The target is a VOC domain-containing protein from Chloroflexota.

Target sequence: MLNKITGIIIWTDQLDIMVNFYKNLLGLTVHSIRPNFVTFDLGGERFNIGTHDKVFGMAKDPYRIMLNFEVDDIYEISNKLLANNISFLREPEKEHWGGLVATFSDPDGNILQLLQQK

Starting nanobody, numbered sequentially along the chain: QVKLEESGGGLVQAGGSLRLSCAASERPDDDTLNAWFRQAPGAEREFVAVIGWYGGRTYYADSVKGRFTISRDNAKVTVYLQMNNLKREDTAVYFCAVLRRKRSGGRTSVDTYWGQGTQVTVSS

Predicted complex (target, then binder):
Amino acid sequence: MLNKITGIIIWTDQLDIMVNFYKNLLGLTVHSIRPNFVTFDLGGERFNIGTHDKVFGMAKDPYRIMLNFEVDDIYEISNKLLANNISFLREPEKEHWGGLVATFSDPDGNILQLLQQK
Amino acid sequence: QVKLEESGGGLVQAGGSLRLSCAASERPDDDTLNAWFRQAPGAEREFVAVIGWYGGRTYYADSVKGRFTISRDNAKVTVYLQMNNLKREDTAVYFCAVLRRKRSGGRTSVDTYWGQGTQVTVSS
Repeated sequence: MLNKITGIIIWTDQLDIMVNFYKNLLGLTVHSIRPNFVTFDLGGERFNIGTHDKVFGMAKDPYRIMLNFEVDDIYEISNKLLANNISFLREPEKEHWGGLVATFSDPDGNILQLLQQK
Repeated sequence: QVKLEESGGGLVQAGGSLRLSCAASERPDDDTLNAWFRQAPGAEREFVAVIGWYGGRTYYADSVKGRFTISRDNAKVTVYLQMNNLKREDTAVYFCAVLRRKRSGGRTSVDTYWGQGTQVTVSS
């Protein structure tokens, strides 16, 4: 049976913009850079962004798959994102189970979520 | 509109300190973030630090973390940037910014209001 998710791939037609967003704004650590494929290390797993000849434009169904990123201080990160012109669908707010979440988009319109544990 | 006036820039030796001030024409409210950006010659304006919402939480660019401190005095309607252990790479025009919460189209973002900038020059 399946054991775990070991990584993700986000395909895009605007690699430089997407890589800049995840690298410089979200602070992901680069593992390797190739002309059409950039790999980041995140929490011991691979977070990949690359070009694919069947992928163009904005996410067509942006709520279908939502990435959740754990953060230590959701308010500090959210202030940085706002200062750098990111708009929020959902500002940091408390969930029923006690954690905090915030929701915004990457440059392709994929919906992303921050999660601060209780 | 909000008017911003920076002061405290100047020439300083590497390793030295400066304190920038930004006086605002309007008192900040709960919908206001304050930030500093900088622009070196031939470069794009870059983020330095932000303070605001949620109990005055701060965030710093990696290049200045541990050396710079953003703060504000709500009574004086003034934002500060304390810059310690200055390096030649810190040479830039520094801009203060006020970011006001804007809710439009079901999203929260900011409208940004800029000061005119103050020059900081770090010499060897």

All structures and binding outcomes here are computed estimates, and none has been measured.

The first step changes the binder's CDR3 by R107I+T108V. R107 hydrogen-bonds to target S87 and S105 and lies along S87, F88 and L89, while T108 bonds to target E91 and the F88 backbone. Binding is predicted to suffer. I107 reaches only L89, and V108 keeps the backbone pairing but cannot hydrogen-bond to E91, suggesting that this strand edge needs polar partners.

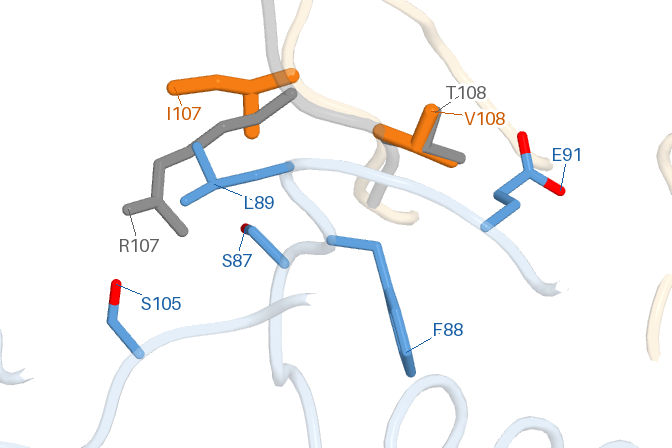
R107I+T108V beside target S87, F88, L89, E91 and S105, with old side chains gray, new ones orange and target residues blue. Dashes in these pictures mark polar contacts in a single prediction; a bond that most other predictions lack is treated as absent in the text.

Back on the starting template, R101N+R107V replaces the same R107 and an arginine salt-bridged to target E91. The modelled interaction loses strength. N101 finds no steady partner and V107 only grazes target S87 to L89, so lost reach and lost charge are both plausible causes.

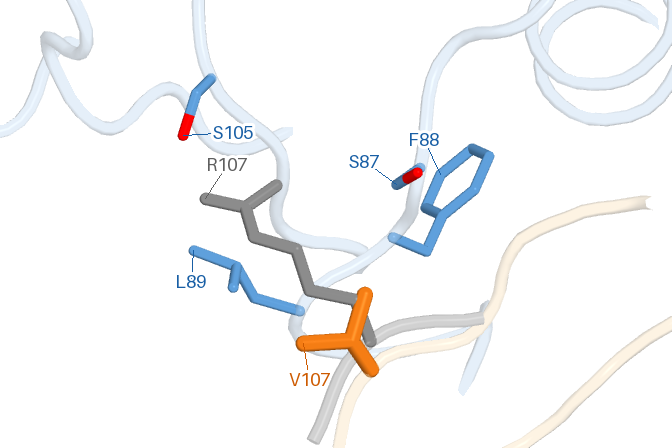
R107V beside target S87, F88, L89 and S105.

R57T+R103I pairs CDR2 with CDR3. R57 forms a salt bridge with target D73 and rests on Y75 and E76, whereas R103 just brushes target E91. The predicted complex appears less stable than the template's. I103 makes no lasting contact. T57 keeps Y75 and E76 and adds a backbone bond to target N79, which probably cannot make up for the salt bridge.

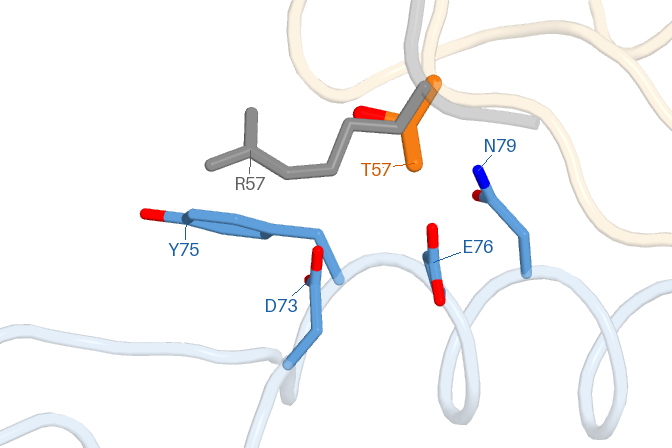
R57T with target D73, Y75, E76 and N79.

Y54F+R107S removes the hydroxyl from a CDR2 tyrosine lying against target Y75 and P92, and shortens R107 at the strand. The computed effect is impaired binding. F54 retains only Y75, and S107 scarcely meets F88 and L89. Serine is polar but seems too short to reproduce arginine's bonds.

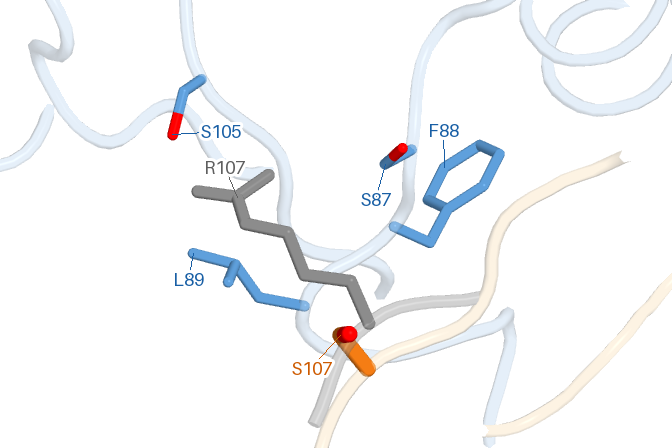
R107S near target S87, F88, L89 and S105.

L99I+V110I alters CDR3 residues facing the target helix, L99 at A83 and V110 at L82. The interaction is predicted to lose much of its strength. Both contacts persist and I110 adds target N85, but binder R107 lets go of S87 and F88. The altered shapes may push the loop out of position.

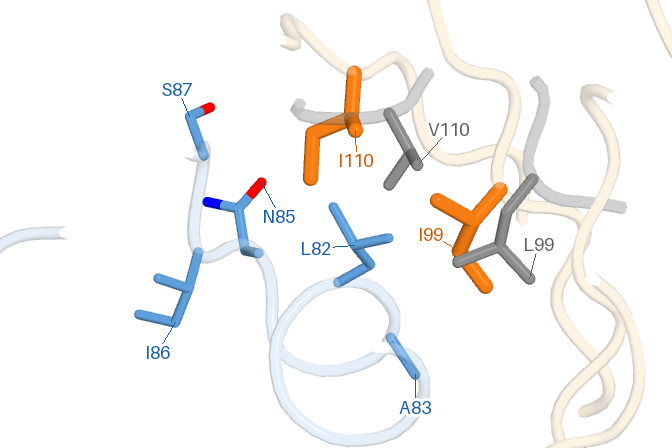
L99I+V110I against target L82, A83, N85, I86 and S87.

G52D+L99F enlarges both a CDR2 glycine that skims target N79 and the leucine on target A83. The modelled complex appears far less stable. No reliable binding arrangement emerges, so crowding against the helix is only a guess at the cause.

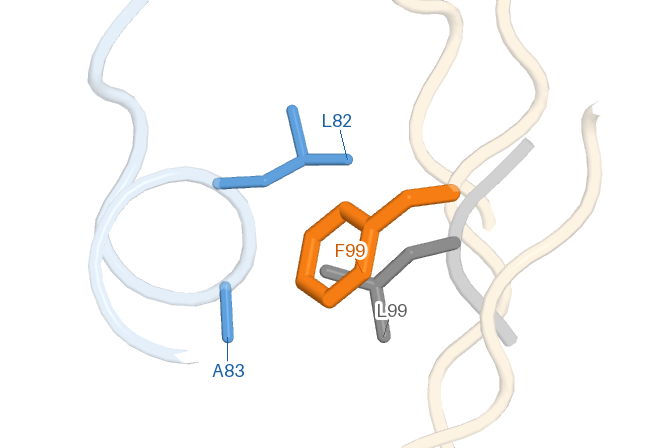
L99F with target L82 and A83.

The binder is next changed by L33E+T108G. L33, in CDR1, sits on target N79 and L82, and T108 holds F88 and E91. Predicted binding is severely impaired. The model cannot place the binder with confidence, though a charge beside greasy L82 and a floppier CDR3 could each be costly.

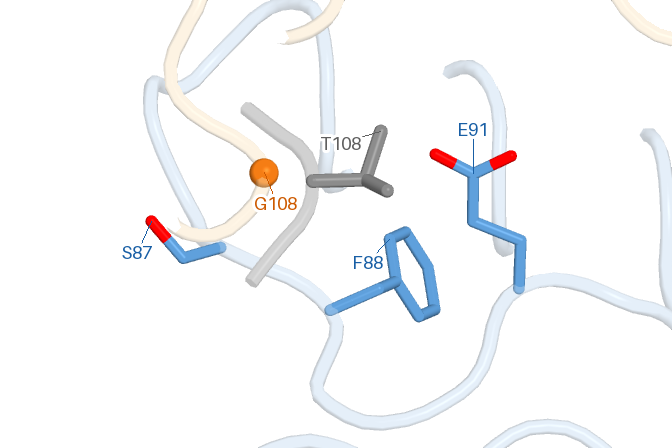
T108G near target S87, F88 and E91.

R57L+R103G returns to the arginines at target D73 and near target E91. The computed interaction weakens sharply. Again the placement is uncertain and offers no contacts to interpret, although leucine could not preserve the D73 salt bridge.

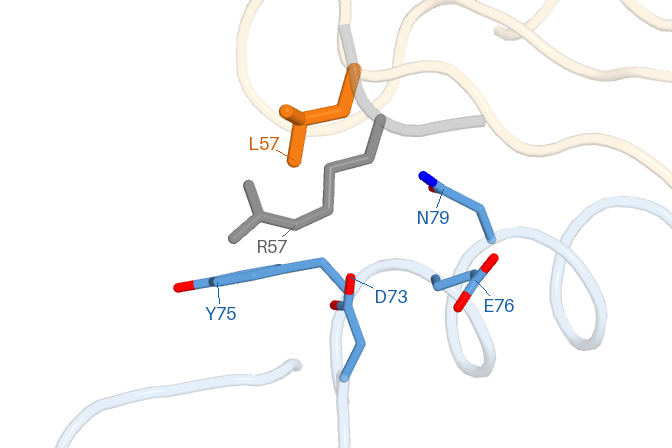
R57L beside target D73, Y75, E76 and N79.

Y54V+L99F shrinks the residue on target Y75 and P92 and enlarges the one on target A83. The complex is expected to be less stable. V54 loses P92, F99 stays on A83, and binder R107 loses its bond to target S105, so both loops may fit less well. Since F99 can be accommodated here, suspicion for the earlier loss of a clear pose falls on G52D.

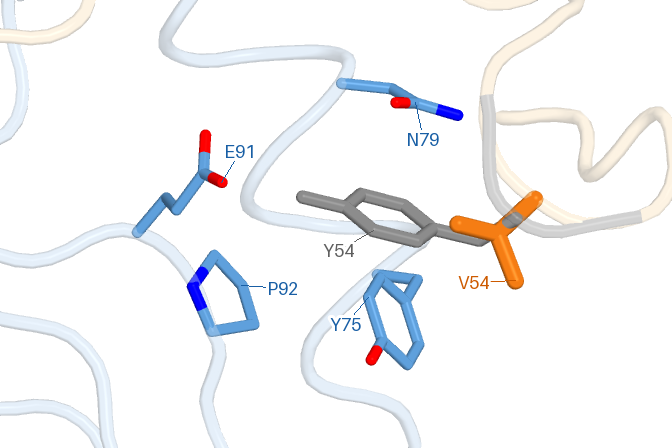
Y54V with target Y75, N79, E91 and P92.

R57V+S109T changes the partner of target D73 and adds a methyl group to a CDR3 serine touching target S87. A large impairment is predicted. T109 keeps S87 and V57 gains the backbone bond to target N79, but the salt bridge goes and binder L33 leaves N79. The missing charge is again a likely contributor.

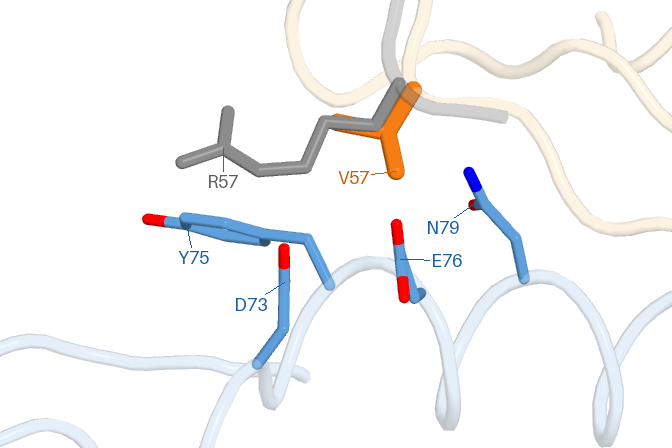
R57V near target D73, Y75, E76 and N79.

Y59H+V110I alters a CDR2 tyrosine spanning target E76, I77 and K80, along with the valine on target L82. The modelled interaction falls far below the template's strength. H59 misses I77, binder R57 slips off E76, and I110 stays on L82. The smaller ring may cover the helix poorly, but V110I also featured in an earlier steep decline.

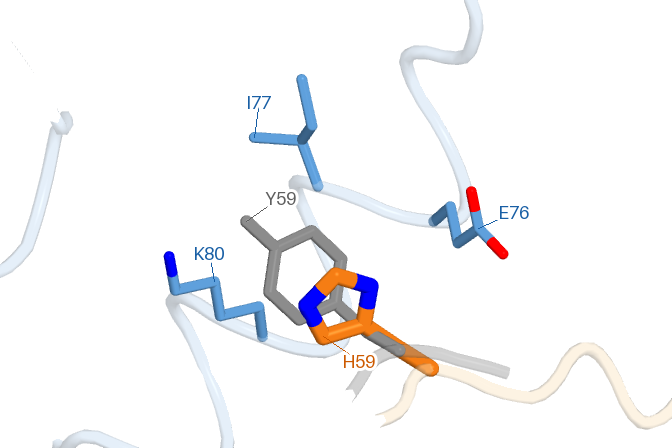
Y59H against target E76, I77 and K80.

L33Y+Y59F changes the leucine on target N79 and L82 and takes the hydroxyl off that same Y59. The predicted complex appears much less stable. Y33 gains a hydrogen bond to N79, yet F59 loses I77 and binder R57 packs less closely at target D73 and E76. The new bond apparently cannot offset a looser fit along the helix.

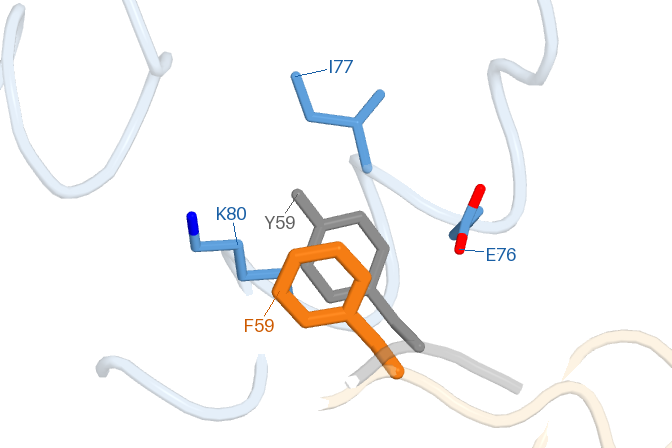
Y59F against target E76, I77 and K80.

R57K+T108Y revisits the arginine at target D73 and the threonine at target F88 and E91. The computed result is weaker binding. K57 preserves the salt bridge and adds a backbone bond to target N79. Y108 keeps the backbone pairing with F88 but loses the hydrogen bond to E91, making it the likelier liability.

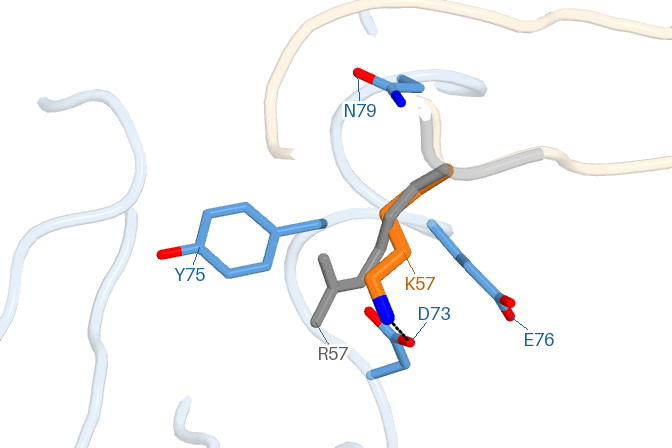
R57K with target D73, Y75, E76 and N79.

Still on the starting template, G55R+R57K combines that substitution at the D73 contact with a change to a CDR2 glycine that has no steady partner. The interaction is predicted to gain strength, and this variant becomes the template. R55 lies against target Y75 and hydrogen-bonds to it, K57 bonds as in the previous step, and binder Y54 reaches target L82. Fuller coverage of the helix with the charge pair intact probably helps, though neither mutation is tested alone.

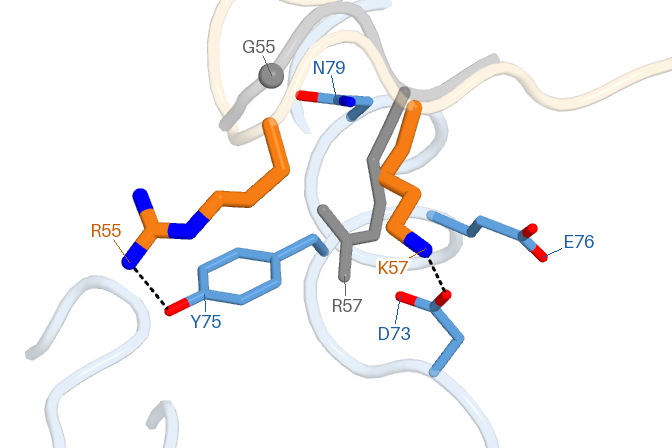
G55R+R57K beside target D73, Y75, E76 and N79.

On this template, D31N+L99M neutralizes a CDR1 residue with no regular target contact and replaces the leucine on target A83. The modelled complex appears more stable, so both mutations carry forward. N31 remains unengaged and M99 still touches A83, leaving the gain unexplained by contacts. Flexible methionine may settle more easily here than isoleucine or phenylalanine.

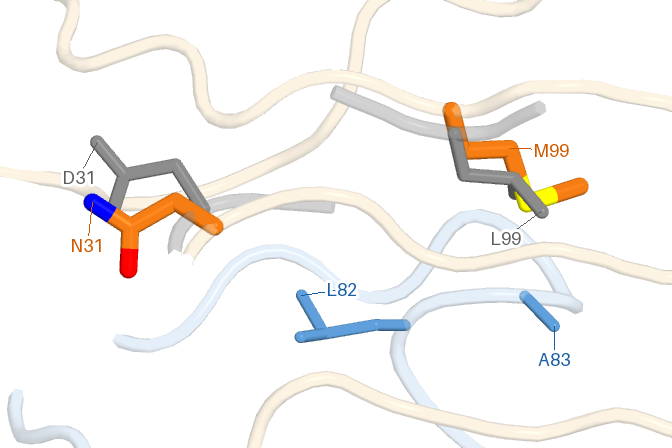
The D31N+L99M variant at target L82 and A83.

L33F+Y54R comes next. L33 rests on target N79 and L82, while Y54 now nestles among target Y75, S78, N79, L82, E91 and P92, bonding to E91 and, through its backbone, to N79. Predicted binding is impaired, and the template stands. F33 keeps leucine's partners, but R54 holds none steadily. Losing the ring that spans the helix and the E91 loop is the probable cost.

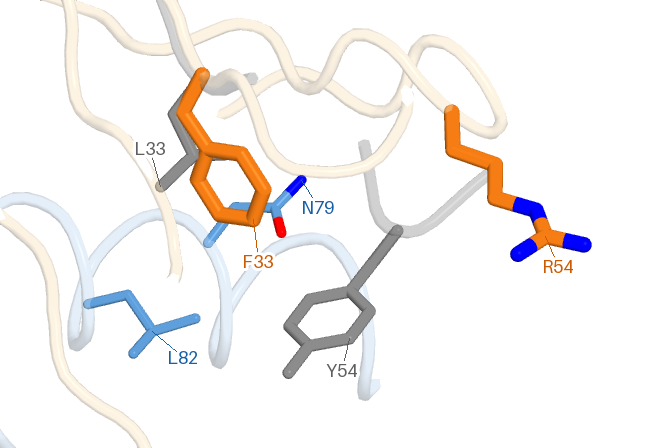
L33F+Y54R near target N79 and L82, with the old binder laid onto the new pose.

W53L+R100K changes a CDR2 tryptophan touching target L82 and a CDR3 arginine without a stable contact. The computed interaction gains strength over the template, and both mutations are kept. L53 gives up L82 but bonds through its backbone to target N79, while K100 stays unengaged. A smaller side chain may let CDR2 sit closer, though K100 could contribute indirectly.

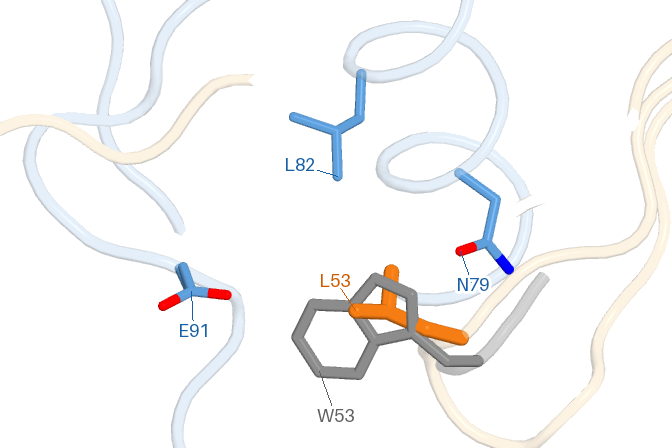
W53L with target N79, L82 and E91.

The best design overall carries D31N+W53L+G55R+R57K+L99M+R100K. It is predicted to bind far better than the starting nanobody, with a confidently modelled interface.

Final sequence: QVKLEESGGGLVQAGGSLRLSCAASERPDDNTLNAWFRQAPGAEREFVAVIGLYRGKTYYADSVKGRFTISRDNAKVTVYLQMNNLKREDTAVYFCAVMKRKRSGGRTSVDTYWGQGTQVTVSS

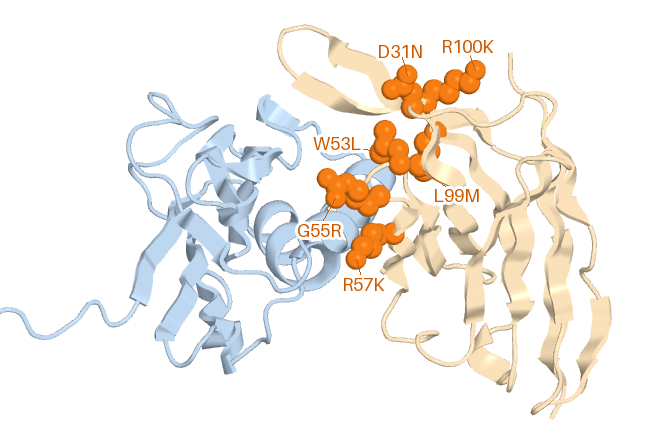
The final complex, with the target pale blue, the binder pale orange and side chains that differ from the start as orange spheres.

For this target, the predictions favor a binder that covers the Y75 to N84 helix while gripping the neighboring strand. In CDR2, that means a positive side chain at 57 for target D73, arginine at 55 against target Y75, and tyrosines at 54 and 59, with backbone bonds from 53, 54 and 57 to target N79. The helix also takes nonpolar packing from binder L33, F47, V50, M99 and V110. In CDR3, the favored designs keep long, polar R107 for target S87 and S105, T108 for the target's F88 backbone and E91, and R101 for a salt bridge to E91.

The predictions argue against shortening R107, removing the charge at 57, or replacing T108 or either tyrosine. They also suggest caution with charge or aromatic bulk at 33, aspartate at 52, and isoleucine or phenylalanine at 99, as well as isoleucine at 110. Because the mutations came in pairs, these preferences are inferences, firmest where several steps agree.